User: The target is a putative thymidylate synthase from an unclassified Synechococcus, possibly just one domain of it. Where does this antibody Fv meet it?

Target: MLQREITLHQRSEAETLLMDFTRAQMTRHYWGEFAGSLQDLGLSAGPQLVATVEGDAVRTRLWIQPHHGTEAYLAEVERWGGRLRMRHCRGERDGVGLVHEDSCPDGWQRIHLN

Starting heavy and light chains: VH: QVQLVQSGAEVKKPGASVKLSCKASGYTFTNETVNWVRQAPGQGLEWIGRIIPNLGLTSYAQKFQGRATLTADESTSTAYMELSSLRSEDTAVYFCARAVFGGGGKVMEYWGQGTLVTVSS VL: DIQMTQSPSSLSASVGDRVTITCRASQSVREDLNWYQQKPGKAPKLLIYAASYLYSGVPSRFSGSGSGTDFTLTISSLQPEDFATYYCQQTLSEPYTFGQGTKVEIK

Predicted structure:
Amino acid sequence: MLQREITLHQRSEAETLLMDFTRAQMTRHYWGEFAGSLQDLGLSAGPQLVATVEGDAVRTRLWIQPHHGTEAYLAEVERWGGRLRMRHCRGERDGVGLVHEDSCPDGWQRIHLN
Amino acid sequence: QVQLVQSGAEVKKPGASVKLSCKASGYTFTNETVNWVRQAPGQGLEWIGRIIPNLGLTSYAQKFQGRATLTADESTSTAYMELSSLRSEDTAVYFCARAVFGGGGKVMEYWGQGTLVTVSS
Amino acid sequence: DIQMTQSPSSLSASVGDRVTITCRASQSVREDLNWYQQKPGKAPKLLIYAASYLYSGVPSRFSGSGSGTDFTLTISSLQPEDFATYYCQQTLSEPYTFGQGTKVEIK
Repeated sequence: MLQREITLHQRSEAETLLMDFTRAQMTRHYWGEFAGSLQDLGLSAGPQLVATVEGDAVRTRLWIQPHHGTEAYLAEVERWGGRLRMRHCRGERDGVGLVHEDSCPDGWQRIHLN
Repeated sequence: QVQLVQSGAEVKKPGASVKLSCKASGYTFTNETVNWVRQAPGQGLEWIGRIIPNLGLTSYAQKFQGRATLTADESTSTAYMELSSLRSEDTAVYFCARAVFGGGGKVMEYWGQGTLVTVSS
Repeated sequence: DIQMTQSPSSLSASVGDRVTITCRASQSVREDLNWYQQKPGKAPKLLIYAASYLYSGVPSRFSGSGSGTDFTLTISSLQPEDFATYYCQQTLSEPYTFGQGTKVEIK
């Protein structure tokens, strides 16, 4: 299998999981609190991805690292000012700088998934 | 019960390196962020950096960039911090801390007991 | 880096007193602020997260308030076991900086 084809497939899977996570967490929070795991959301990372959920009562994050390549992904959902805010980020896993609650990590870019 | 057990006290000379360990027990070592914080004698708390163990993703306060190295070994449920080019002002108690509550990477819910590192000539 | 300044540096109070400790950030940290208690020779213990959320198992006499740059930890009725040093920490942006600490002594 070509290197490029594997990378594009993993990116597509990661982006789908970011979107599904964000939607599920926003729905979950409307009825209660953020979930602490993908399993609690009825989601799972496929065999191509490593994923970690972090958070507390006011914020949740999903980190995704595909097994192949150098990319990494982040979804964040937070309650701030009485509203839910969300973002999706993509970057190089070895280029992660400082993490911020109000933007993507240093050196990463915000991506827009619809 | 969640416990973080840190390695024992170290005495080092200036210019040496030290590698400290922080082993999780009472639960499976997870993907939650491990933070490292130090406290010099009679002083306050200073954040050094953090690692997301299963991803190997690290960040460091600028003061420690290039001298501190954070690693983790999932198979032994152990996080490590190595600090190089030690100076007398690096004398401190070094803590590891992590969140298990809701998976929050920035809320330091559980703390290790601390490791004293003494740097003297 | 975001600087956190606590006041007072130390205080003495009697059992039953209301105690307030303030923490000021050099720029807005929104509500991303934690409070910790540390007793001599021990690791810090989490009291409050996200400015005002009381951590599980922490006595209800502890409360936190504030947003933006100005935050307060309040102990409504000081108890003998509250002798300790208290630290605020901002968690909006890494590095997650701490205040310099406030030592509370019981008369």

Model: The site is mainly strands and loops. The heavy chain lies against target V50, T52, E54, G55 and W63, while the light chain reaches target V58, E78, W80 and the loop from L98 to E101. Numbering is sequential along each chain, not by an antibody scheme. All structures and binding outcomes here are computed estimates, and none has been measured.

User: The starting design is the current lead. What does light L92→S do?

Model: It is predicted to be harmful. Light L92, in CDR-L3, rests against target E101 and shares a backbone hydrogen bond with it. The serine variant has no reliable pose, so lost packing is only a possible explanation.

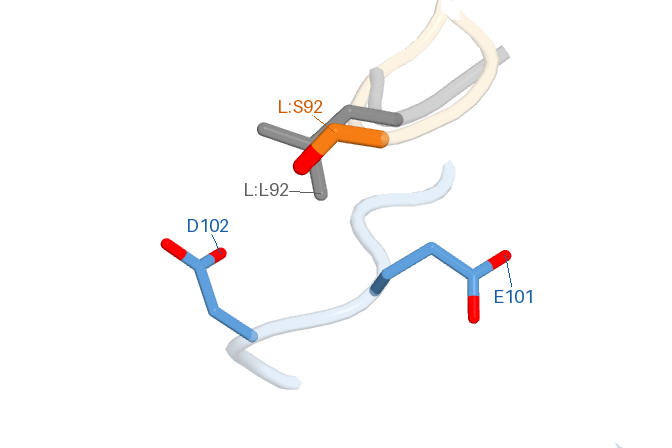
Light L92→S with target E101 and D102; close-ups show the old side chain in gray, the new in orange and target residues in blue. Dashes in these pictures mark polar contacts in a single prediction; only those that persist from model to model count as bonds in the text.

User: What about light E94→L?

Model: The calculation strongly disfavors it. Light E94, also in CDR-L3, lies along target L98 and V99 and hydrogen-bonds to the V99 backbone. Leucine's side chain cannot make such a bond, which may matter, though the model cannot place this variant with confidence.

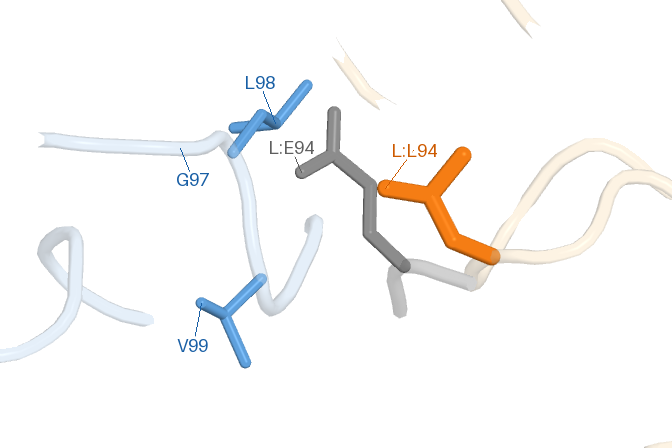
Light E94→L with target G97, L98 and V99.

User: And heavy S59→D/K106→S together?

Model: The pair is predicted to be very damaging. Heavy S59 in CDR-H2 only grazes target G97 and L98, while heavy K106 in CDR-H3 forms a salt bridge with target E101, near R59. The variant is more negative, perhaps a poor match for this acidic site, but it has no dependable pose and neither substitution can be blamed alone.

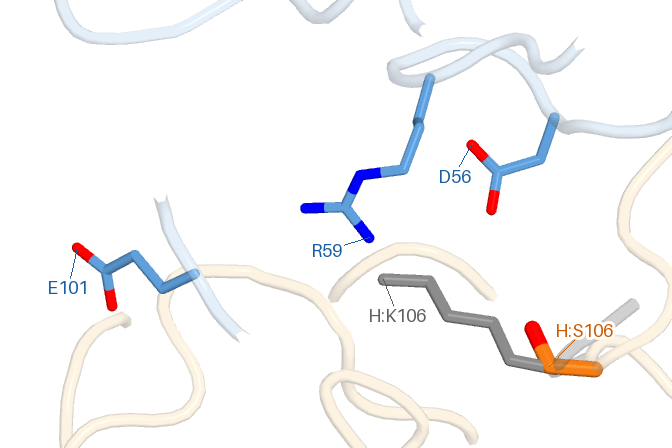
Heavy K106→S with target D56, R59 and E101.

User: How does heavy L57→Y fare?

Model: It is predicted to be tolerated, with no real gain. Heavy L57 in CDR-H2 sits on target W63. Tyrosine keeps that contact, reaches R93 and V96, and hydrogen-bonds to Q65. The added contacts bring no evident benefit, and the current lead stays.

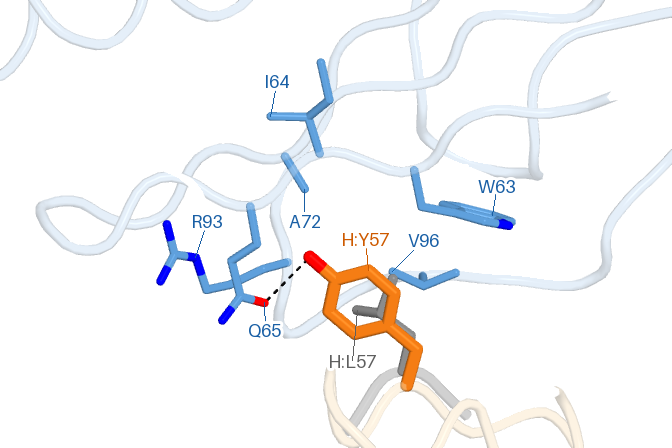
Heavy L57→Y with target W63, Q65, R93 and V96.

User: What happens with light D32→Y?

Model: This substitution is predicted to be advantageous. Light D32 in CDR-L1 only brushes target E101, whereas tyrosine lies against V58 and R59 and hydrogen-bonds to E78. It probably helps to replace a negative charge near glutamates with a ring that fills space and donates a hydrogen bond. The pose shifts, and heavy G102 to G104 lose their backbone bonds to target G55. This variant becomes the current lead.

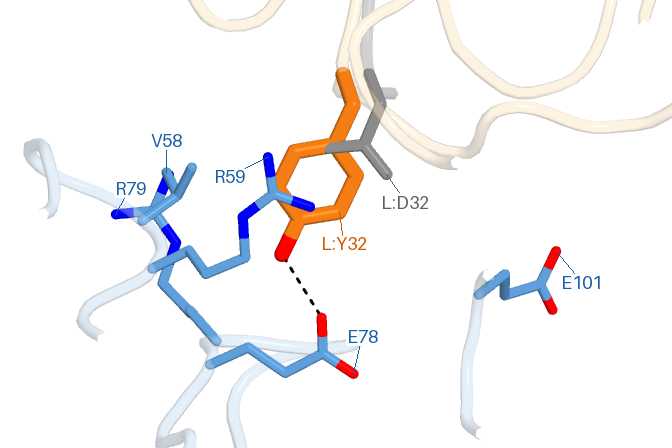
Light D32→Y with target V58, R59, E78 and E101.

User: And a tyrosine nearby, light R30→Y?

Model: The calculation disfavors it by a wide margin. In the current lead, light R30 rests on target W80 and forms salt bridges with E78 and E101. Tyrosine has no charge to offer those acids, a plausible cause, although no trustworthy pose emerges.

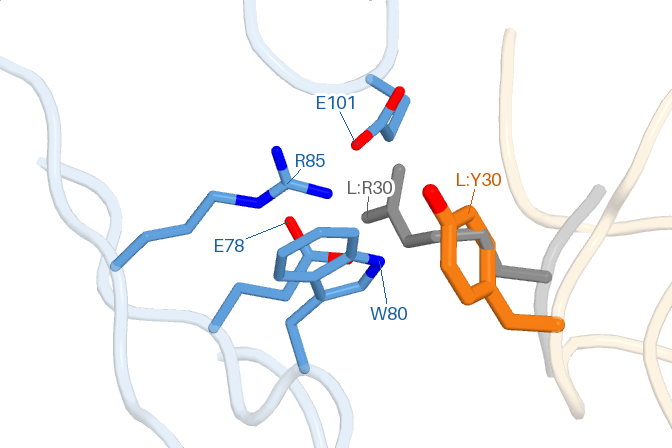
Light R30→Y with target E78, W80, R85 and E101.

User: What does heavy L55→Y give?

Model: A variant that the calculation disfavors. Heavy L55 in CDR-H2 nestles against target V50, W63 and Q65, with its backbone bonded to Q65. The variant docks differently, placing tyrosine by target V58 and R79, where it bonds to the R79 backbone. The ring may be too large for leucine's original spot.

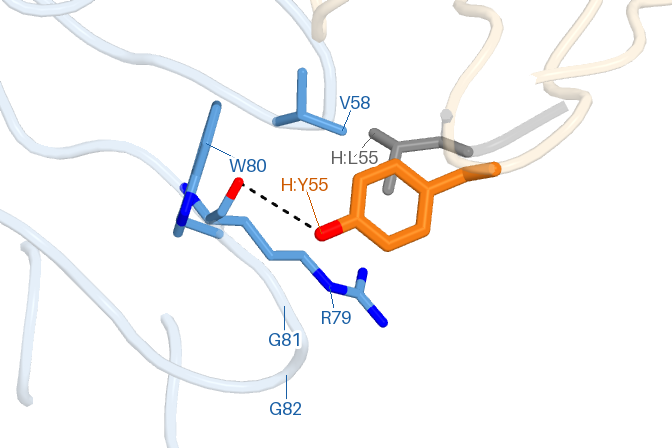
Heavy L55→Y with target V58, R79 and W80, the old binder laid onto the new pose.

User: What does light L92→S do in the current lead?

Model: Here it is predicted to be helpful, and it is carried forward. In this background, light L92 touches target E101 but lacks the backbone bond. Serine restores it and adds another hydrogen bond to E101. The same substitution is disfavored in the starting design, so its value seems to depend on light Y32 and the shifted pose.

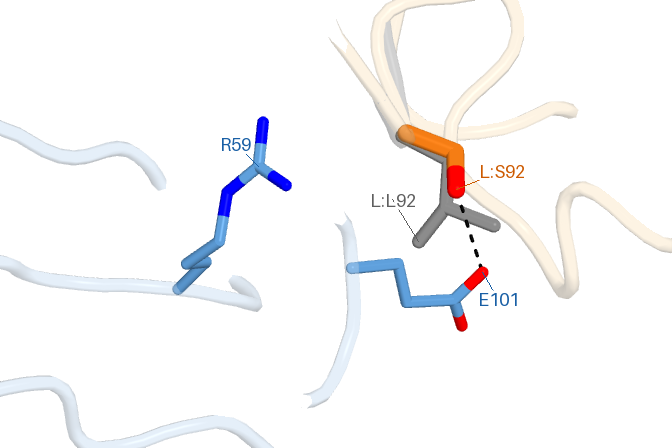
Light L92→S with target R59 and E101.

User: How about heavy T33→Q?

Model: It is predicted to be highly damaging. Heavy T33 in CDR-H1 sits against target E54. Glutamine adds a hydrogen bond there, but heavy N54 and L55 lose their bonds to target A51 and Q65, respectively. The longer side chain may push CDR-H2 out of place.

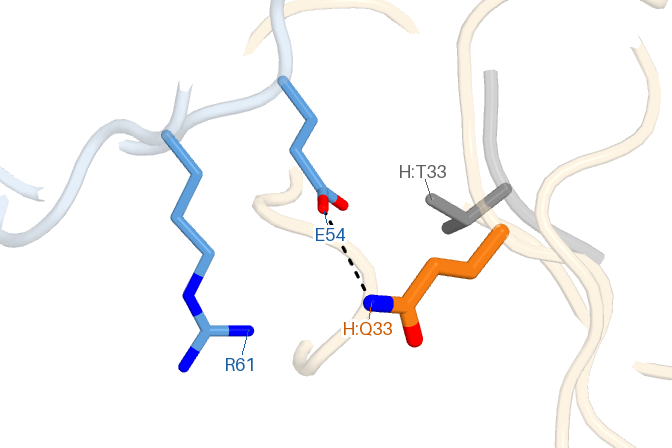
Heavy T33→Q with target E54 and R61.

User: And light R30→P?

Model: This is strongly disfavored by the calculation. Proline still touches target W80 but gives up arginine's salt bridges to E78 and E101. As with tyrosine, the missing positive charge is a likely cause, and proline may also distort the loop.

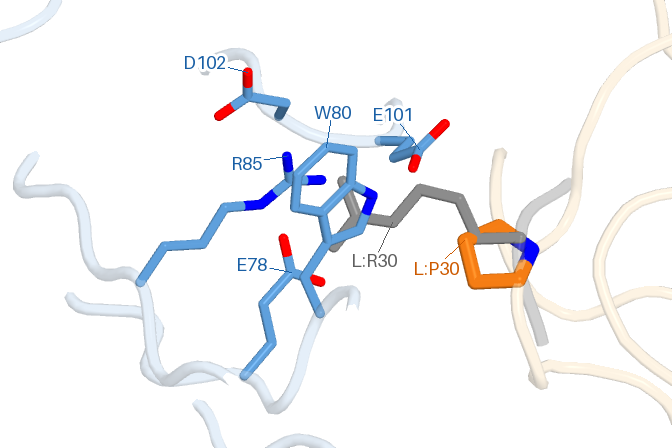
Light R30→P with target E78, W80, E101 and D102.

User: What comes of heavy F101→P?

Model: The prediction is that it is very harmful. Heavy F101 in CDR-H3 spreads across target F34 to G36 and E54 to D56. Proline keeps no steady contact, and heavy V107 also leaves target D56. The aromatic ring appears to anchor this loop.

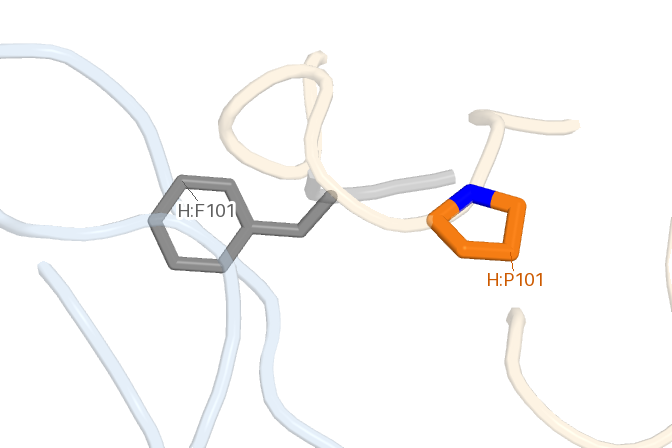
Heavy F101→P, the old binder laid onto the new pose, with no target residue near enough to draw.

User: How does light S92→R compare?

Model: It is predicted to be damaging. Arginine gains a salt bridge with target D102 but loses serine's hydrogen bonds to E101, and light R30 loses its own salt bridge to E101. The arginines may be competing for the same acidic patch.

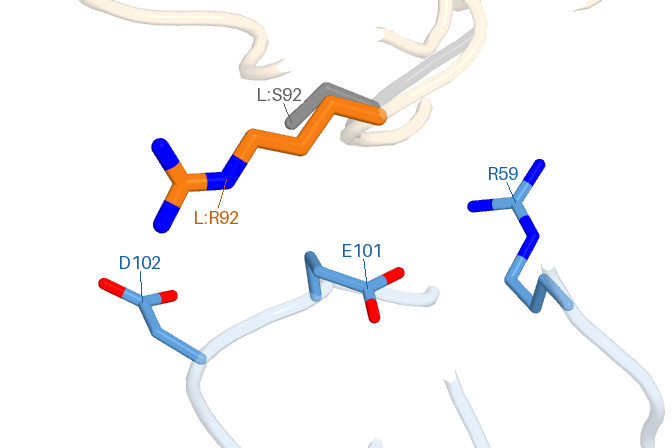
Light S92→R with target R59, E101 and D102.

User: What about heavy L57→F?

Model: It is predicted to be harmless, leaving the current lead in place. Leucine here touches target W63, A72 and R93. Phenylalanine adds Q65 and V96, while heavy L55 loses packing against target I64 and Q65. As with tyrosine, there seems to be room for a ring but no reward.

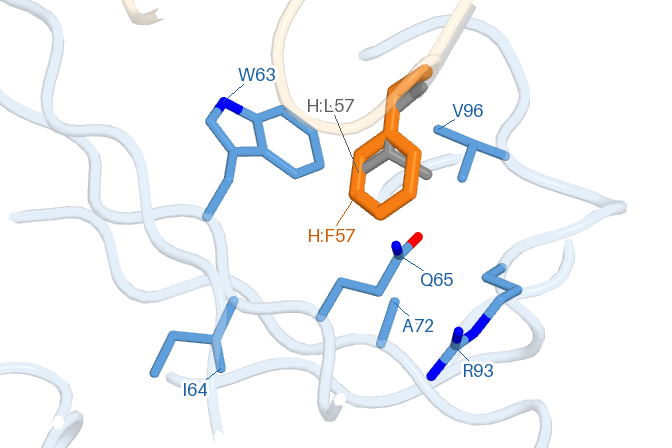
Heavy L57→F with target W63, Q65, A72, R93 and V96.

User: And heavy T33→H?

Model: The calculation weighs heavily against it. Histidine, like glutamine, adds a hydrogen bond to target E54, but heavy F101 slips off target F34 and A35, and heavy L55 off I64. Both replacements are larger than threonine, suggesting that bulk here disturbs the neighboring loops.

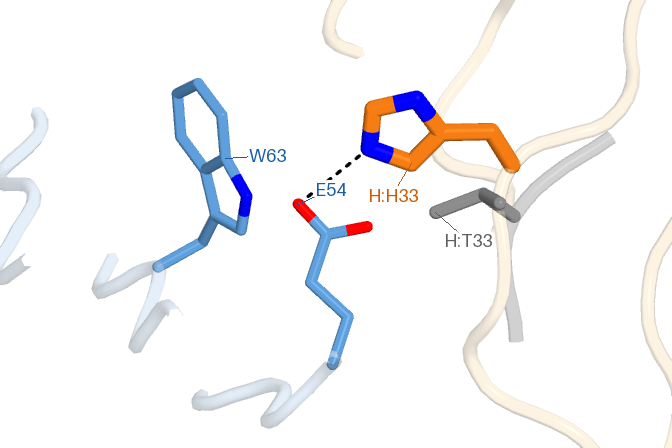
Heavy T33→H with target E54 and W63.

User: What does heavy N54→Y do?

Model: It is predicted to be harmful. Heavy N54 in CDR-H2 touches target V50 and hydrogen-bonds to T52 and the A51 backbone. Tyrosine retains only the V50 contact, and heavy I52 loses touch with target T52. A compact amide probably suits this strand better than a ring.

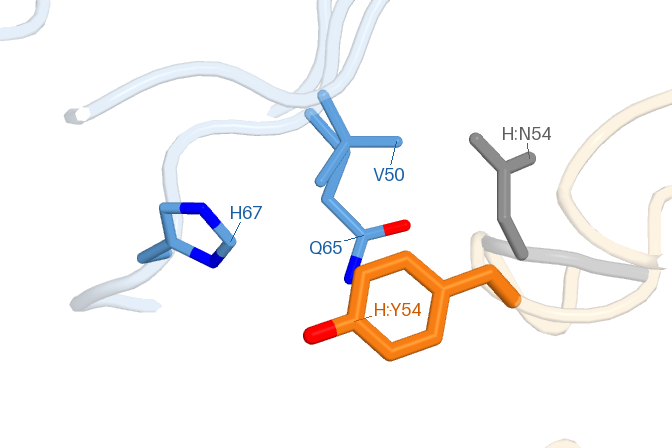
Heavy N54→Y with target V50, Q65 and H67, the old binder laid onto the new pose.

User: How does light V29→I/R30→K fare?

Model: The calculation favors the pair, which joins the current lead. Light V29 only skims target E101, and isoleucine has no steady target contact. Lysine preserves arginine's contact with target W80 and its salt bridges to E78 and E101, and adds D102, though it lies near the positive R85. Light E31 and S67 also reach target W80, while light S92 loses its backbone bond to E101. Better charge pairing may contribute, but the substitutions arrive together and neither can take the credit.

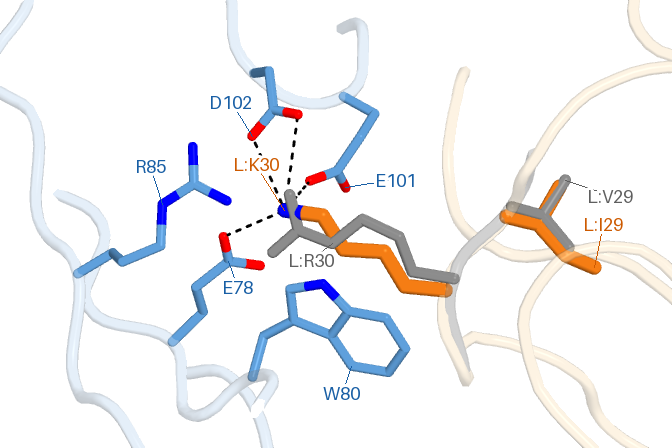
Light V29→I/R30→K with target E78, W80, R85, E101 and D102.

User: And heavy G102→N?

Model: It is predicted to be tolerated, with essentially no change, and is not kept. Heavy G102 in CDR-H3 just grazes target G36 and D40, and asparagine just grazes G36. Neither appears to contribute much directly.

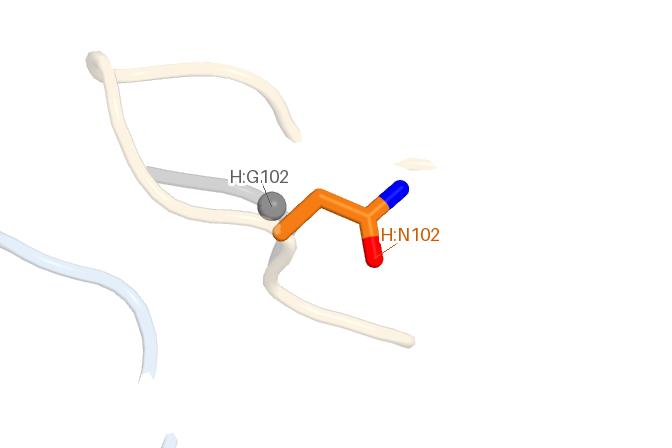
Heavy G102→N, with no target residue near enough to draw.

User: Which design is best overall?

Model: The one carrying light V29→I/R30→K/D32→Y/L92→S, with the heavy chain unchanged. It is predicted to bind far better than the starting design, and its interface is modelled with confidence.

Final design: VH: QVQLVQSGAEVKKPGASVKLSCKASGYTFTNETVNWVRQAPGQGLEWIGRIIPNLGLTSYAQKFQGRATLTADESTSTAYMELSSLRSEDTAVYFCARAVFGGGGKVMEYWGQGTLVTVSS VL: DIQMTQSPSSLSASVGDRVTITCRASQSIKEYLNWYQQKPGKAPKLLIYAASYLYSGVPSRFSGSGSGTDFTLTISSLQPEDFATYYCQQTSSEPYTFGQGTKVEIK

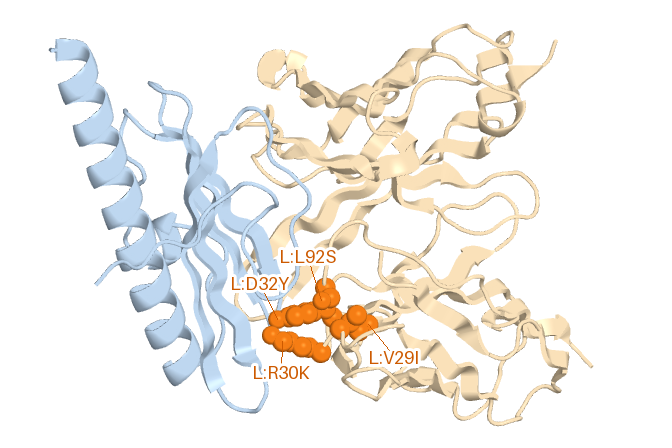
The final complex, with the target in pale blue, the binder in pale orange and side chains that differ from the start as orange spheres.

User: What does this target want from a binder?

Model: On the light chain, the predictions favor a positive side chain at position 30, facing target E78, E101 and D102 beside W80. They favor tyrosine at light 32, against target V58 and R59 and bonded to E78. With that tyrosine present, a small serine at light 92 suits the target E101 loop, and glutamate at light 94 holds the V99 backbone.

On the heavy chain, they favor the aromatic F101 across target F34 to G36 and E54 to D56, and a small T33 beside target E54. Heavy N54 and L55 supply a compact polar group and a modest hydrophobic one at the strands bearing target V50 and W63. Heavy 57 accepts aromatic rings and heavy 102 accepts asparagine, without gain.

The predictions argue against removing the charge at light 30, against arginine at light 92 or leucine at light 94, and against extra bulk at heavy 33, 54 or 55. Proline at heavy 101 and the heavy S59→D/K106→S pair are also disfavored. In these models, a new hydrogen bond or salt bridge can be a poor trade when neighboring contacts are lost with it.